Worked problems: fitting an antibody Fv to a head-tail adaptor protein

The target is a head-tail adaptor protein from Pandoraea, possibly one domain of it; such proteins help join the head and tail of phage particles.
Target sequence: MEAIVSPAQQRVIDASITGLRSPSDRAVARGWPRAKQVAEFICRQKALAAFDGKLKGVDRVFLGTDDPNSLSLIRSDKLVGTGQARYDGGWRTFSFECLMDPKTAKVTKFLIAMQAVPSV

The site combines helices (including Asp25, Val28, Ala29, Glu40 and Arg44), strands (Arg60, Phe62, Gln84, Arg86, Trp91) and loops (Leu20, Trp32, Asp66, Pro68). It therefore offers greasy surface, acids and a cluster of arginines.

The binder is an antibody Fv with a heavy and a light chain, each numbered sequentially from its first residue.
Starting design, the first incumbent: VH: EVQLVESGAEVKKPGSSVKVSCMASGGGVLFYVNSWVRQAPGQGLEWMGGIFRFWDDENYAQKFQGRVTITADASTSTVYMELSSLRSEDTAVYYCARSKIKGYNWWAPQRLDVWGQGTTVTVSS VL: QSALTQPASLSGSPGQSITISCSGSSSDVGSLSAVSWYQQHPGKAPKLIIYDNSKRPSGVSDRLSGSKSGTTASLTISGLQAEDEADYYCSSGGPNVPGVFGGGTKLTVL

In silico complex, binder last:
């Protein structure tokens, strides 16, 4: 499974890694799979807002787990996976799609689905 | 291979504070939940709290809320635990611990596979 | 911290199998989340031996196995050896409960 990021996405990832103060922390992030780098440095910025009106009190959103199948980057334009959100009632597992414009590295849409929560 | 190296043993009087350090030799601290666990003589393990420096997120066991402060300095790869208003029952070995899983989220406290050597803190009059 | 209940002590003979239980203590703790087990020899830091209910870290003997059913987790040690004599702690965290350790089990190999 080859995950390829666009030049714009690579620039965002590189800038984010360069901003880390410790060489050891930069090495950790540099060693992540492309899907994880996209999740942490591109998609996460939009993840919190996706819960507006769906779960009360969401203050932390993690994209992916330590399961190697928890994240998949589909070309340069879609990241899909599972994640966990912290909210007033505790933690909730969800699935997601993060749609991106490869030319700008912007997230264009962030969709979530939660098991056992009725859709509104 | 990362090692967690803790500061030396401390002898303290009741009512004072102690600050124990934990340096990640050969590794960073940013993307891990760094936890503190203590063990009084002859007693079991007691989780005190942890910090996920990447998100500046910290969590403390209720027993220690208000007395414990956990901080991390990513530039020196060092985690600190400060316990105030010490009592004789705070006499214990204090361990720092974390997961080896790089980039792992805050769930890491259930997978503490890297431990410091422990720091003995003795609180006596 | 005793939201997780373990027997205080157990004993077994060399070559036998023994199982250490770890149970949630209330409905508010509910189902255990991912359970870990730690082994601690006297004077040493704890060592992780089981994580995610049943997975072994590299270098941990396959004589040690973990399982979980409902609100009870189990650590089984087969083919007991003298080196297995130690204290054993389970650990878990839930959605509304920070990481906690069980009270510990002293295992004696007779």
């Amino acid at each position: 499974m080859e995950a390829i990021v666009s030049p714009a996405q690579q620039r965002v990832i590189d800038a984010s890694i360069t901003g880390l103060r410790s060489p050891s922390d930069r090495a950790v992030a540099r060693g992540w799979p492309r899907a994880k780098q996209v999740a942490e440095f591109i998609c996460r910025q939009k993840a919190l807002a996706a819960f507006d009106g769906k779960l009360k009190g969401v203050d932390r959103v993690f994209l992916g787990t330590d399961d190697p199948n928890s994240l998949s980057l589909i070309r340069s334009d879609k990241l899909v996976g599972t994640g966990q959100a912290r909210y007033d009632g505790g933690w909730r597992t969800f699935s997601f799609e993060c749609l991106m414009d490869p030319k700008t590295a912007k997230v264009t849409k962030f969709l979530i689905a939660m098991q056992a929560v009725p859709s509104v | 291979e990362v090692q967690l190296v803790e500061s030396g043993a401390e002898v303290k009087k009741p009512g004072s504070s102690v600050k124990v350090s934990c340096m990640a030799s050969g590794g960073g601290v940013l993307f891990y939940v760094n936890s503190w666990v203590r063990q009084a003589p002859g007693q079991g393990l007691e989780w005190m709290g942890g910090i996920f420096r990447f998100w500046d997120d910290e969590n403390y066991a209720q027993k220690f809320q208000g007395r414990v402060t956990i901080t991390a300095d990513a530039s020196t790869s060092t985690v600190y635990m400060e316990l105030s208003s010490l009592r004789s029952e705070d006499t214990a070995v204090y361990y720092c611990a974390r997961s080896k899983i790089k980039g792992y989220n805050w769930w890491a406290p259930q997978r503490l596979d890297v431990w410091g050597q422990g720091t003995t803190v003795t609180v006596s009059s | 911290q005793s939201a997780l209940t373990q027997p205080a002590s157990l004993s077994g003979s060399p070559g036998q199998s023994i199982t250490i239980s770890c149970s949630g203590s209330s409905s508010d703790v509910g189902s255990l989340s991912a359970v870990s087990w730690y082994q601690q020899h006297p004077g040493k830091a704890p060592k992780l031996i089981i994580y995610d209910n049943s997975k072994r870290p590299s270098g941990v003997s396959d004589r040690l196995s973990g399982s979980k059913s409902g609100t009870t987790a189990s650590l089984t040690i087969s083919g007991l050896q003298a080196e297995d004599e130690a204290d054993y702690y389970c650990s878990s965290g839930g959605p509304n409960v920070p990481g906690v350790f069980g009270g510990g089990t002293k295992l004696t190999v007779l």

All structures and outcomes here are computed, with binding effects inferred from modelled complexes and not measured; whether any design binds is unknown.

1. Problem: Heavy G27A and F31W are made together in the first heavy loop. Gly27 only grazes target Ser24, while Phe31 lies against target Leu20, Asp25, Val28, Ala29 and Trp32. What does a larger ring at 31 do? Solution: The variant is predicted to destabilize the complex severely, and the incumbent stays. The model finds no trustworthy placement for either new residue. Trp is bulkier than Phe, so crowding is a possible cause.

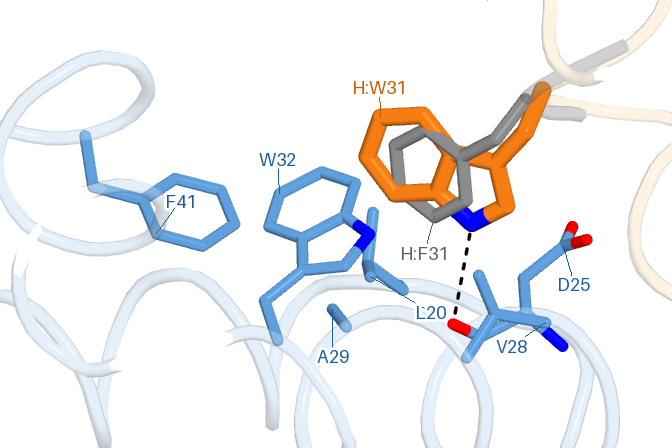
Close-up of heavy F31W, with the old side chain gray, the new one orange and target residues including Leu20, Asp25, Val28, Ala29 and Trp32 blue. The close-ups each come from a single predicted structure, whose polar contacts are dashed; the text goes by what most predictions agree on, which may be fewer bonds.

2. Problem: Three mutations combine: heavy L30E, heavy F31Y and light N96R. Leu30 touches target Asp25 and bonds to it through its backbone; Phe31 covers the patch described above; light Asn96 brushes target Gly89 and Gly90. Does added polarity suit the site? Solution: The calculation strongly disfavors it, and the incumbent is kept. No new contact can be read reliably. Glu30 would probably set a negative charge near the acid Asp25, though the three effects cannot be separated.

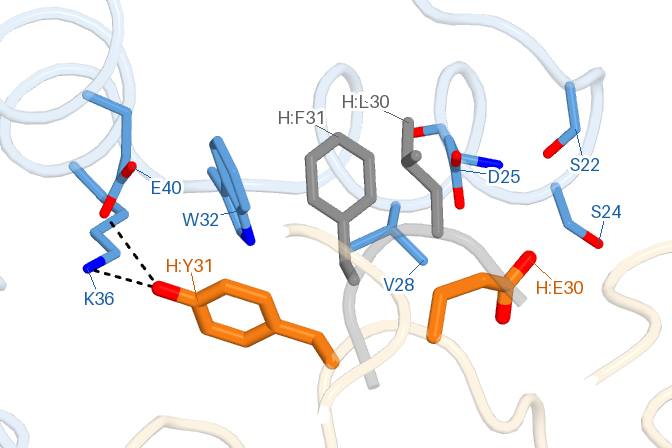
Close-up of heavy F31Y and L30E, with target residues including Ser24, Asp25, Val28, Trp32 and Glu40.

3. Problem: Heavy G27A returns, now with heavy D56L in the second loop. Gly27 grazes Ser24 and Asp56 grazes target Arg60. Is this pair tolerated? Solution: The variant is expected to hurt, by a plain margin, so the incumbent remains. Ala27 still only grazes Ser24, and Leu56 even gains a backbone hydrogen bond to Arg60. The contacts do not explain the loss.

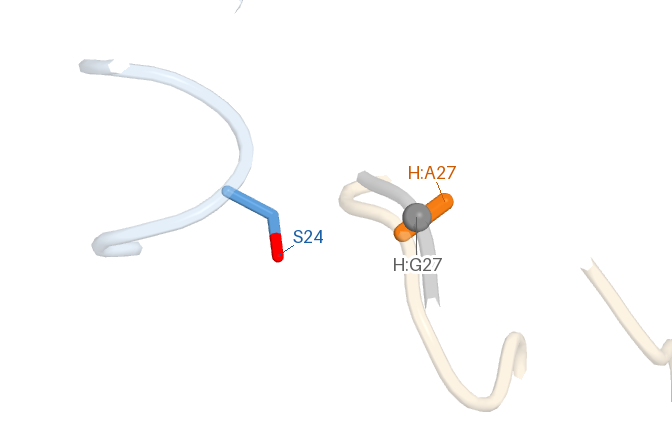
Close-up of heavy G27A beside target Ser24.

4. Problem: Heavy V29R is joined by heavy I101Y. Val29 gives a backbone hydrogen bond to Asp25, and Ile101 lightly meets target Asp66. Can both positions carry larger side chains? Solution: The modelled interaction gets much weaker, leaving the incumbent in place. Arg29 keeps its backbone bond and Tyr101 reaches Phe62, but the whole pose shifts: heavy Lys102 loses Val28 and heavy Trp55 loses Val61. Why the balance is so poor is not clear from the contacts.

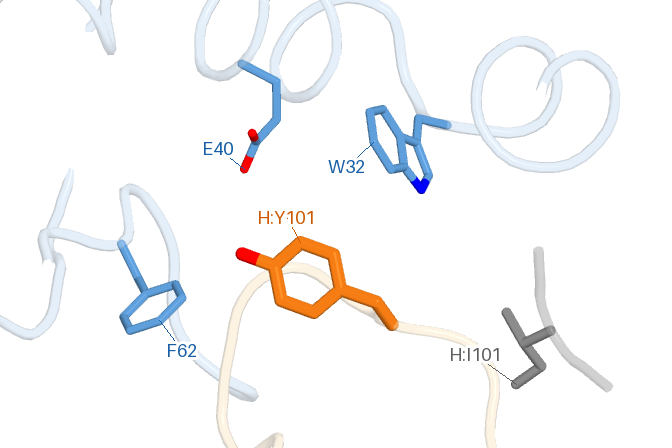
Close-up of heavy I101Y, the old binder laid onto the new pose, with target Trp32, Glu40 and Phe62.

5. Problem: Heavy G27E is paired with light P95L. Gly27 grazes Ser24, and light Pro95 rests on target Trp91. What follows from a charge on one chain and a new greasy side chain on the other? Solution: The pair is predicted to be very harmful, and the incumbent holds. Glu27 still only grazes Ser24, while light Leu95 makes just passing contact with Gln84, Trp91 and Thr93. Weaker cover of Trp91 may contribute, but neither mutation is isolated.

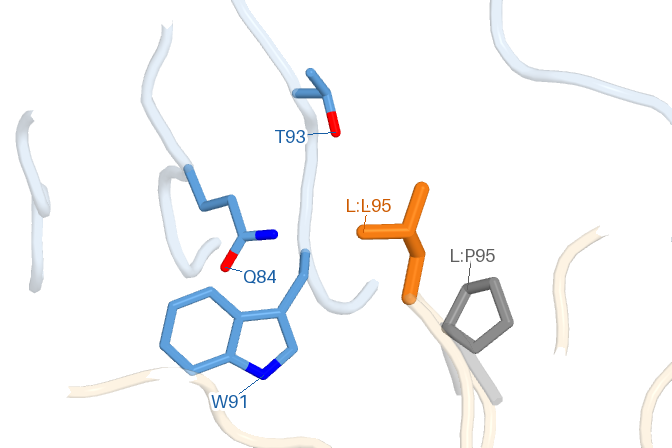
Close-up of light P95L, the old binder laid onto the new pose, with target Gln84, Trp91 and Thr93.

6. Problem: Heavy L30Q, heavy W107Y and light N96D are combined. Leu30 touches Asp25 and bonds to it by its backbone; Trp107 hydrogen-bonds to Gln84 and covers Gln84 and Trp91; light Asn96 brushes Gly89 and Gly90. How does the trio fare? Solution: It is predicted to destabilize the complex by a large margin; the incumbent is unchanged. Gln30 preserves both contacts with Asp25. Tyr107 keeps Trp91 but loses Gln84, perhaps because its ring is smaller, and light Asp96 has no lasting contact.

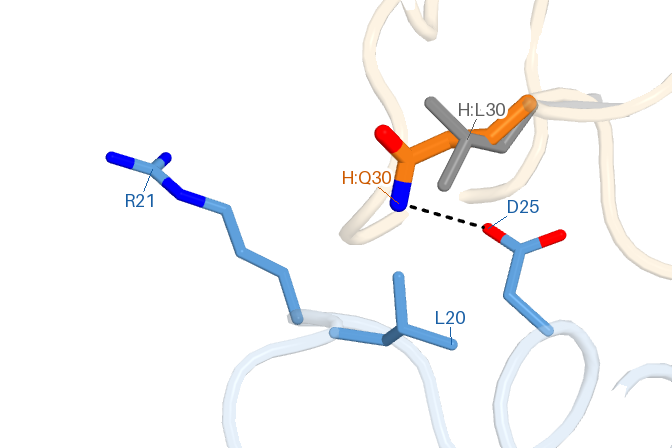
Close-up of heavy L30Q, with target Leu20, Arg21 and Asp25.

7. Problem: Heavy F52Y and K102V change two loops. Phe52 lies on Phe62, and Lys102 lies along Val28. Does the complex depend on these contacts? Solution: The variant is predicted to be harmless, essentially level with the incumbent, which is not replaced. Tyr52 now only skims Phe62 and Val102 has no lasting contact. These two contacts probably contribute little.

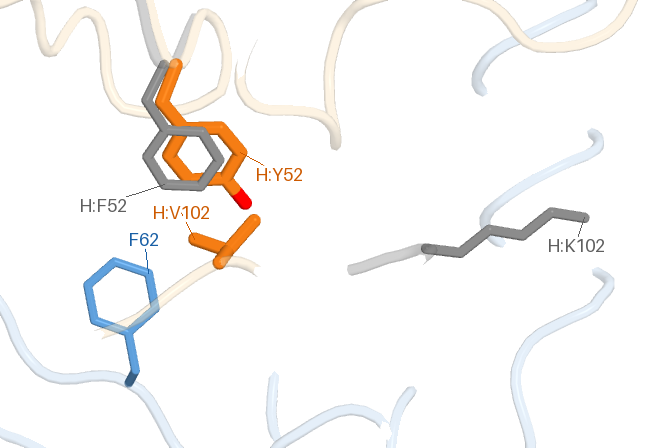
Close-up of heavy K102V and F52Y, the old binder laid onto the new pose, with target Phe62.

8. Problem: Heavy W55Y is made with light N96G. Trp55 spreads over Arg44, Arg60, Val61 and Phe62; light Asn96 brushes Gly89 and Gly90. Is a smaller ring with a hydroxyl a fair exchange? Solution: The calculation favors the variant, which becomes the new incumbent carrying both mutations. Tyr55 gives up Arg60 and Val61, keeps Arg44 and Phe62, and hydrogen-bonds to Glu40. Heavy Phe54 also reaches Glu40, and heavy Asp56 gains a backbone bond to Arg60. Tyr's polar group likely suits this charged edge, though light Gly96 may share the credit.

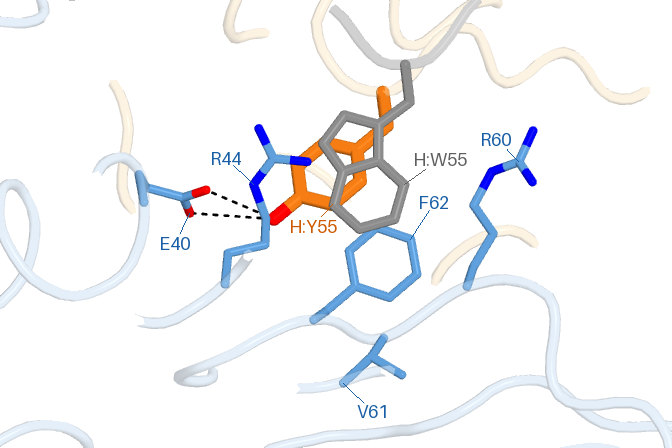
Close-up of heavy W55Y, with target Glu40, Arg44, Arg60, Val61 and Phe62.

9. Problem: From this incumbent, heavy Y55G, heavy D56I and light G30W are tried. Tyr55 holds Glu40, Arg44 and Phe62, Asp56 bonds to Arg60 through its backbone, and light Gly30 touches nothing steadily. What happens without the ring? Solution: The modelled interaction gets far weaker, and the incumbent stays. None of the three new residues makes a lasting contact, and Phe54 also leaves Glu40. Gly has no side chain to replace Tyr55's contacts, a likely part of the loss.

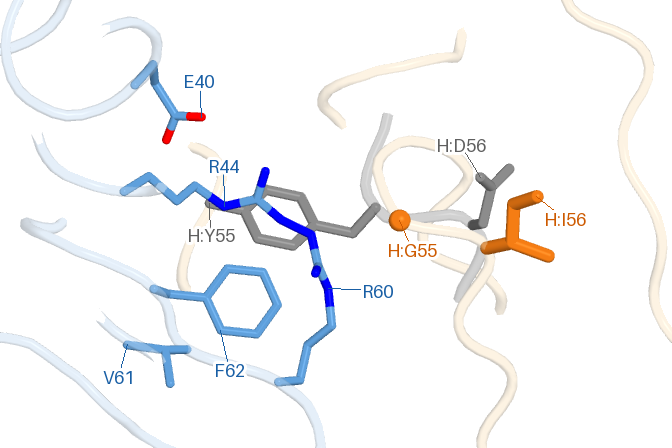
Close-up of heavy Y55G and D56I, with target Glu40, Arg44, Arg60, Val61 and Phe62.

10. Problem: Heavy Y104G, light P95G and light V97T trim three side chains. Tyr104 rests on Asp66 and Pro68; light Pro95 meets Gln84 and Trp91, with a backbone bond to the latter; light Val97 grazes Trp91. Is this trimming costly? Solution: There is almost no predicted change, and the incumbent is retained. All three new residues lack steady contact, so the lost contacts appear dispensable in this setting.

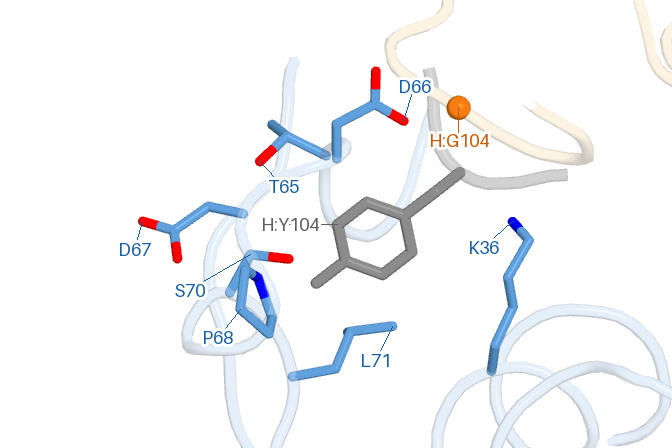
Close-up of heavy Y104G, with target residues including Lys36, Thr65, Asp66 and Pro68.

11. Problem: Heavy D57W, heavy W107H and light V29Y are combined. Asp57 forms salt bridges with Arg60 and Arg86, Trp107 lies over Phe62, Gly64 and Thr65, and light Val29 touches nothing steadily. Can an aromatic ring replace the acid? Solution: The variant is expected to hurt, plainly though not drastically; the incumbent remains. Trp57 covers Phe62, Arg86 and Trp91, but His107 only skims Asp66. Uncharged Trp57 cannot form the salt bridges, which probably matters.

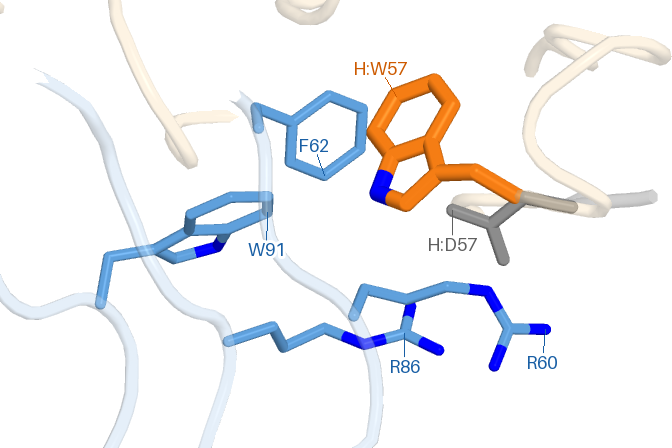
Close-up of heavy D57W, with target Arg60, Phe62, Arg86 and Trp91.

12. Problem: Heavy F31G is made with light V97Y. Phe31 still covers Leu20, Asp25, Val28, Ala29 and Trp32, and light Val97 grazes Trp91. Can the patch go uncovered? Solution: The calculation disfavors this heavily, so the incumbent is kept. The model offers no dependable pose. Gly31 has no side chain with which to cover the greasy patch, a probable cause.

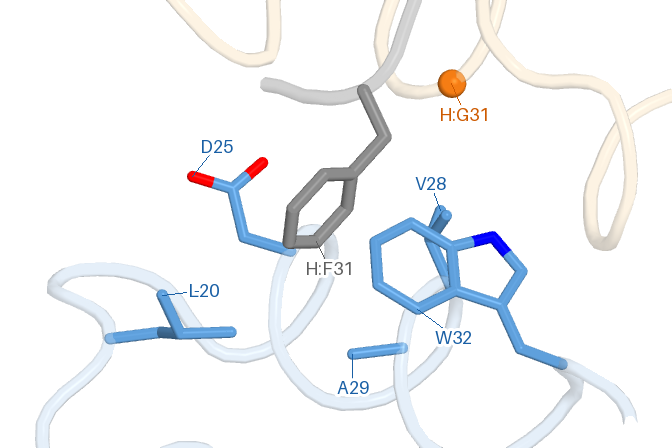
Close-up of heavy F31G, with target Leu20, Asp25, Val28, Ala29 and Trp32.

13. Problem: Heavy I101S, G103Y and W106P reshape the third loop. Ile101 has no steady contact, Gly103 grazes Trp32 and Lys36, and Trp106 lies on Phe62. What does the new loop gain or lose? Solution: The trio is predicted to stabilize the complex and becomes the incumbent, with all three mutations carried forward. Tyr103 now covers Pro33, Asp66 and Pro68, Pro106 keeps Phe62, and Ser101 remains idle. The added aromatic surface at 103 is the likeliest help, but it is not isolated.

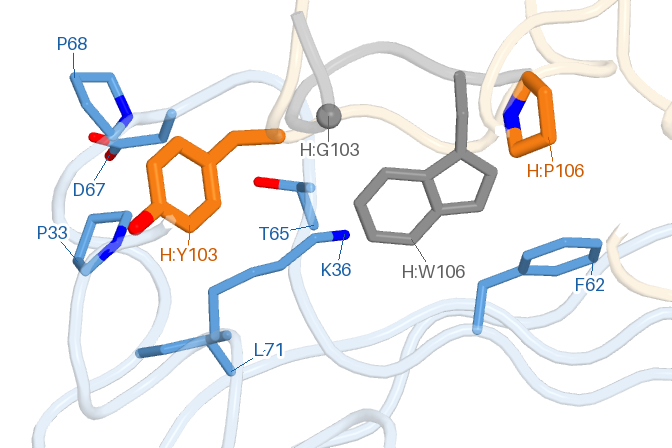
Close-up of heavy G103Y and W106P, the old binder laid onto the new pose, with target residues including Pro33, Lys36, Phe62 and Pro68.

14. Problem: Heavy F31L and Y103W alter two contact-rich positions. Phe31 covers its usual five residues; Tyr103 covers Pro33, Asp66 and Pro68. Are these exact rings required? Solution: The variant comes out about even, so the incumbent is not replaced. Leu31 loses only Leu20, while Trp103 keeps only Asp66. New contacts from Phe54 to Trp32 and from Tyr55 to Arg44 may compensate.

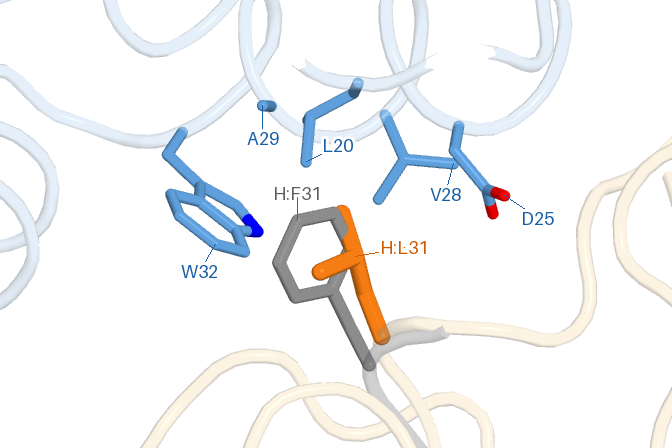
Close-up of heavy F31L, with target Leu20, Asp25, Val28, Ala29 and Trp32.

15. Problem: Heavy V29R, heavy Y55D and light L32V are tried. Val29 bonds to Asp25 by its backbone, Tyr55 holds Glu40, Arg44 and Phe62, and light Leu32 lies on target Pro118. Will an acid at 55 exploit Arg44? Solution: The set is predicted to be very harmful, and the incumbent stands. Asp55 does form a salt bridge with Arg44, but the pose shifts, Arg29 loses the backbone bond and light Val32 loses Pro118. Asp55 also lacks a ring to cover Phe62, which may add to the loss.

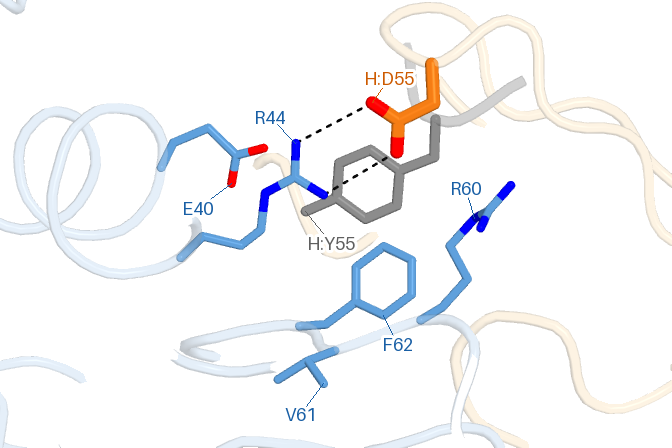
Close-up of heavy Y55D, with target Glu40, Arg44, Arg60, Val61 and Phe62.

16. Problem: Heavy F54Y, K102S and P109W are combined. Phe54 rests on Glu40, Lys102 grazes Gly31, Trp32 and Lys36, and Pro109 has no steady contact. Do extra polar groups pay off? Solution: The net predicted effect is negligible, and the incumbent stays. Tyr54 hydrogen-bonds to Glu40 and Arg44, and Ser102 to Trp32. However, Tyr55 trades its Glu40 bond for one to Arg44, and Asp56 loses its backbone bond to Arg60, so gains and losses may cancel.

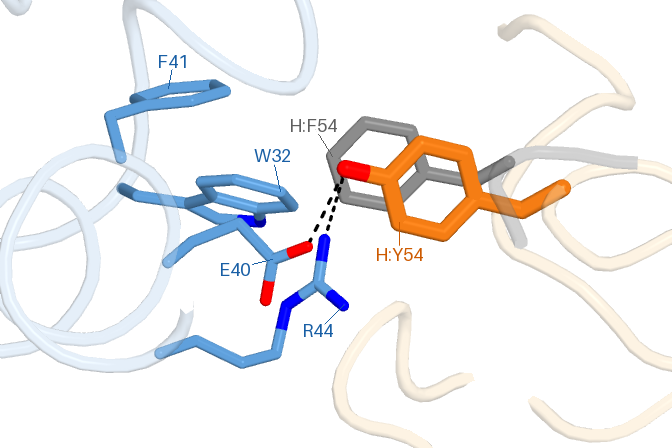
Close-up of heavy F54Y, with target Trp32, Glu40, Phe41 and Arg44.

17. Problem: Heavy L30F, heavy Y55H and light P95I are made together. Leu30 touches Asp25 and bonds to it by its backbone, Tyr55 holds Glu40, Arg44 and Phe62, and light Pro95 grazes Trp91. Are these substitutes equivalent? Solution: They are predicted to be neutral overall, leaving the incumbent in place. Phe30 adds Leu20, His55 hydrogen-bonds to Arg44 instead of Glu40, and light Ile95 settles on Trp91, while Tyr103 loses Pro68. His is also a polar ring, which may be why it serves at 55.

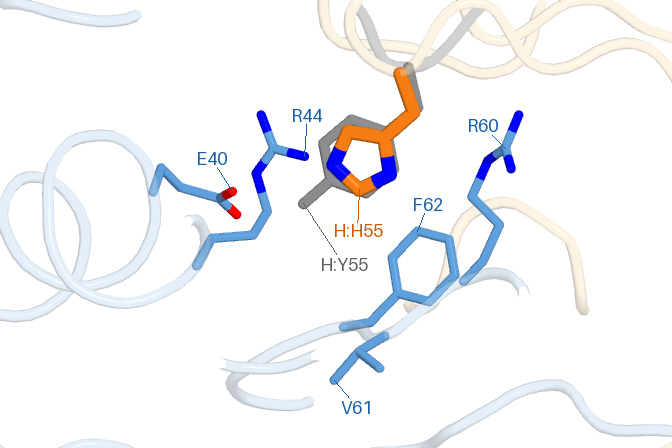
Close-up of heavy Y55H, with target Glu40, Arg44, Arg60, Val61 and Phe62.

The overall best is the incumbent from problem 13. It carries heavy W55Y, I101S, G103Y and W106P plus light N96G, and its modelled interaction is predicted to be much stronger than the starting design's.
Final design: VH: EVQLVESGAEVKKPGSSVKVSCMASGGGVLFYVNSWVRQAPGQGLEWMGGIFRFYDDENYAQKFQGRVTITADASTSTVYMELSSLRSEDTAVYYCARSKSKYYNPWAPQRLDVWGQGTTVTVSS VL: QSALTQPASLSGSPGQSITISCSGSSSDVGSLSAVSWYQQHPGKAPKLIIYDNSKRPSGVSDRLSGSKSGTTASLTISGLQAEDEADYYCSSGGPGVPGVFGGGTKLTVL

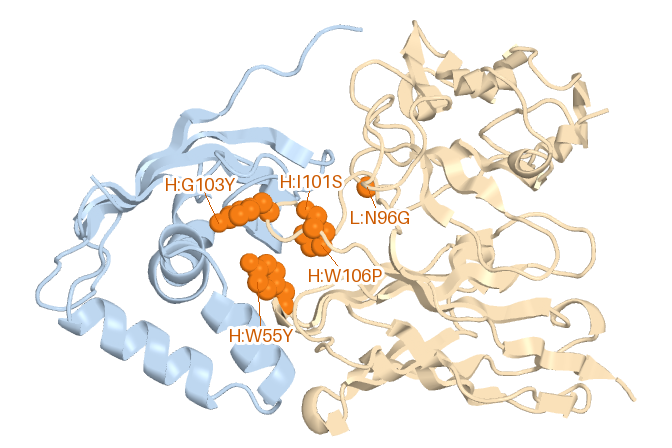
The whole final complex, target pale blue and binder pale orange, with side chains that differ from the start as orange spheres.

What this target wants from a binder

The predictions favor a heavy chain that does most of the work. At 31, a greasy side chain should cover Val28, Ala29 and Trp32: Phe serves and Leu is tolerated, while Trp, Tyr and Gly each appear in sharply worse combinations. At 30, Leu or Phe fits beside Asp25; variants with Glu or Gln fare badly. Val29 supplies a backbone bond to Asp25, and both variants with Arg there lose heavily.

At 55, a ring with a polar group, Tyr or His, suits Glu40, Arg44 and Phe62; avoid Gly and Asp. Keep Asp57 for its salt bridges with Arg60 and Arg86. In the third loop, an aromatic at 103 seems useful, and Trp107 is worth keeping, since variants with Tyr or His there do worse. Arg111, untested, pairs with Asp66.

Heavy 52, 54, 102 and 104 look forgiving, as does light 95, where Gly and Ile pass although Leu sits in a poor pair. At light 96, Gly accompanies a gain and Arg and Asp accompany losses. Because mutations were always combined, these are leanings, not proofs.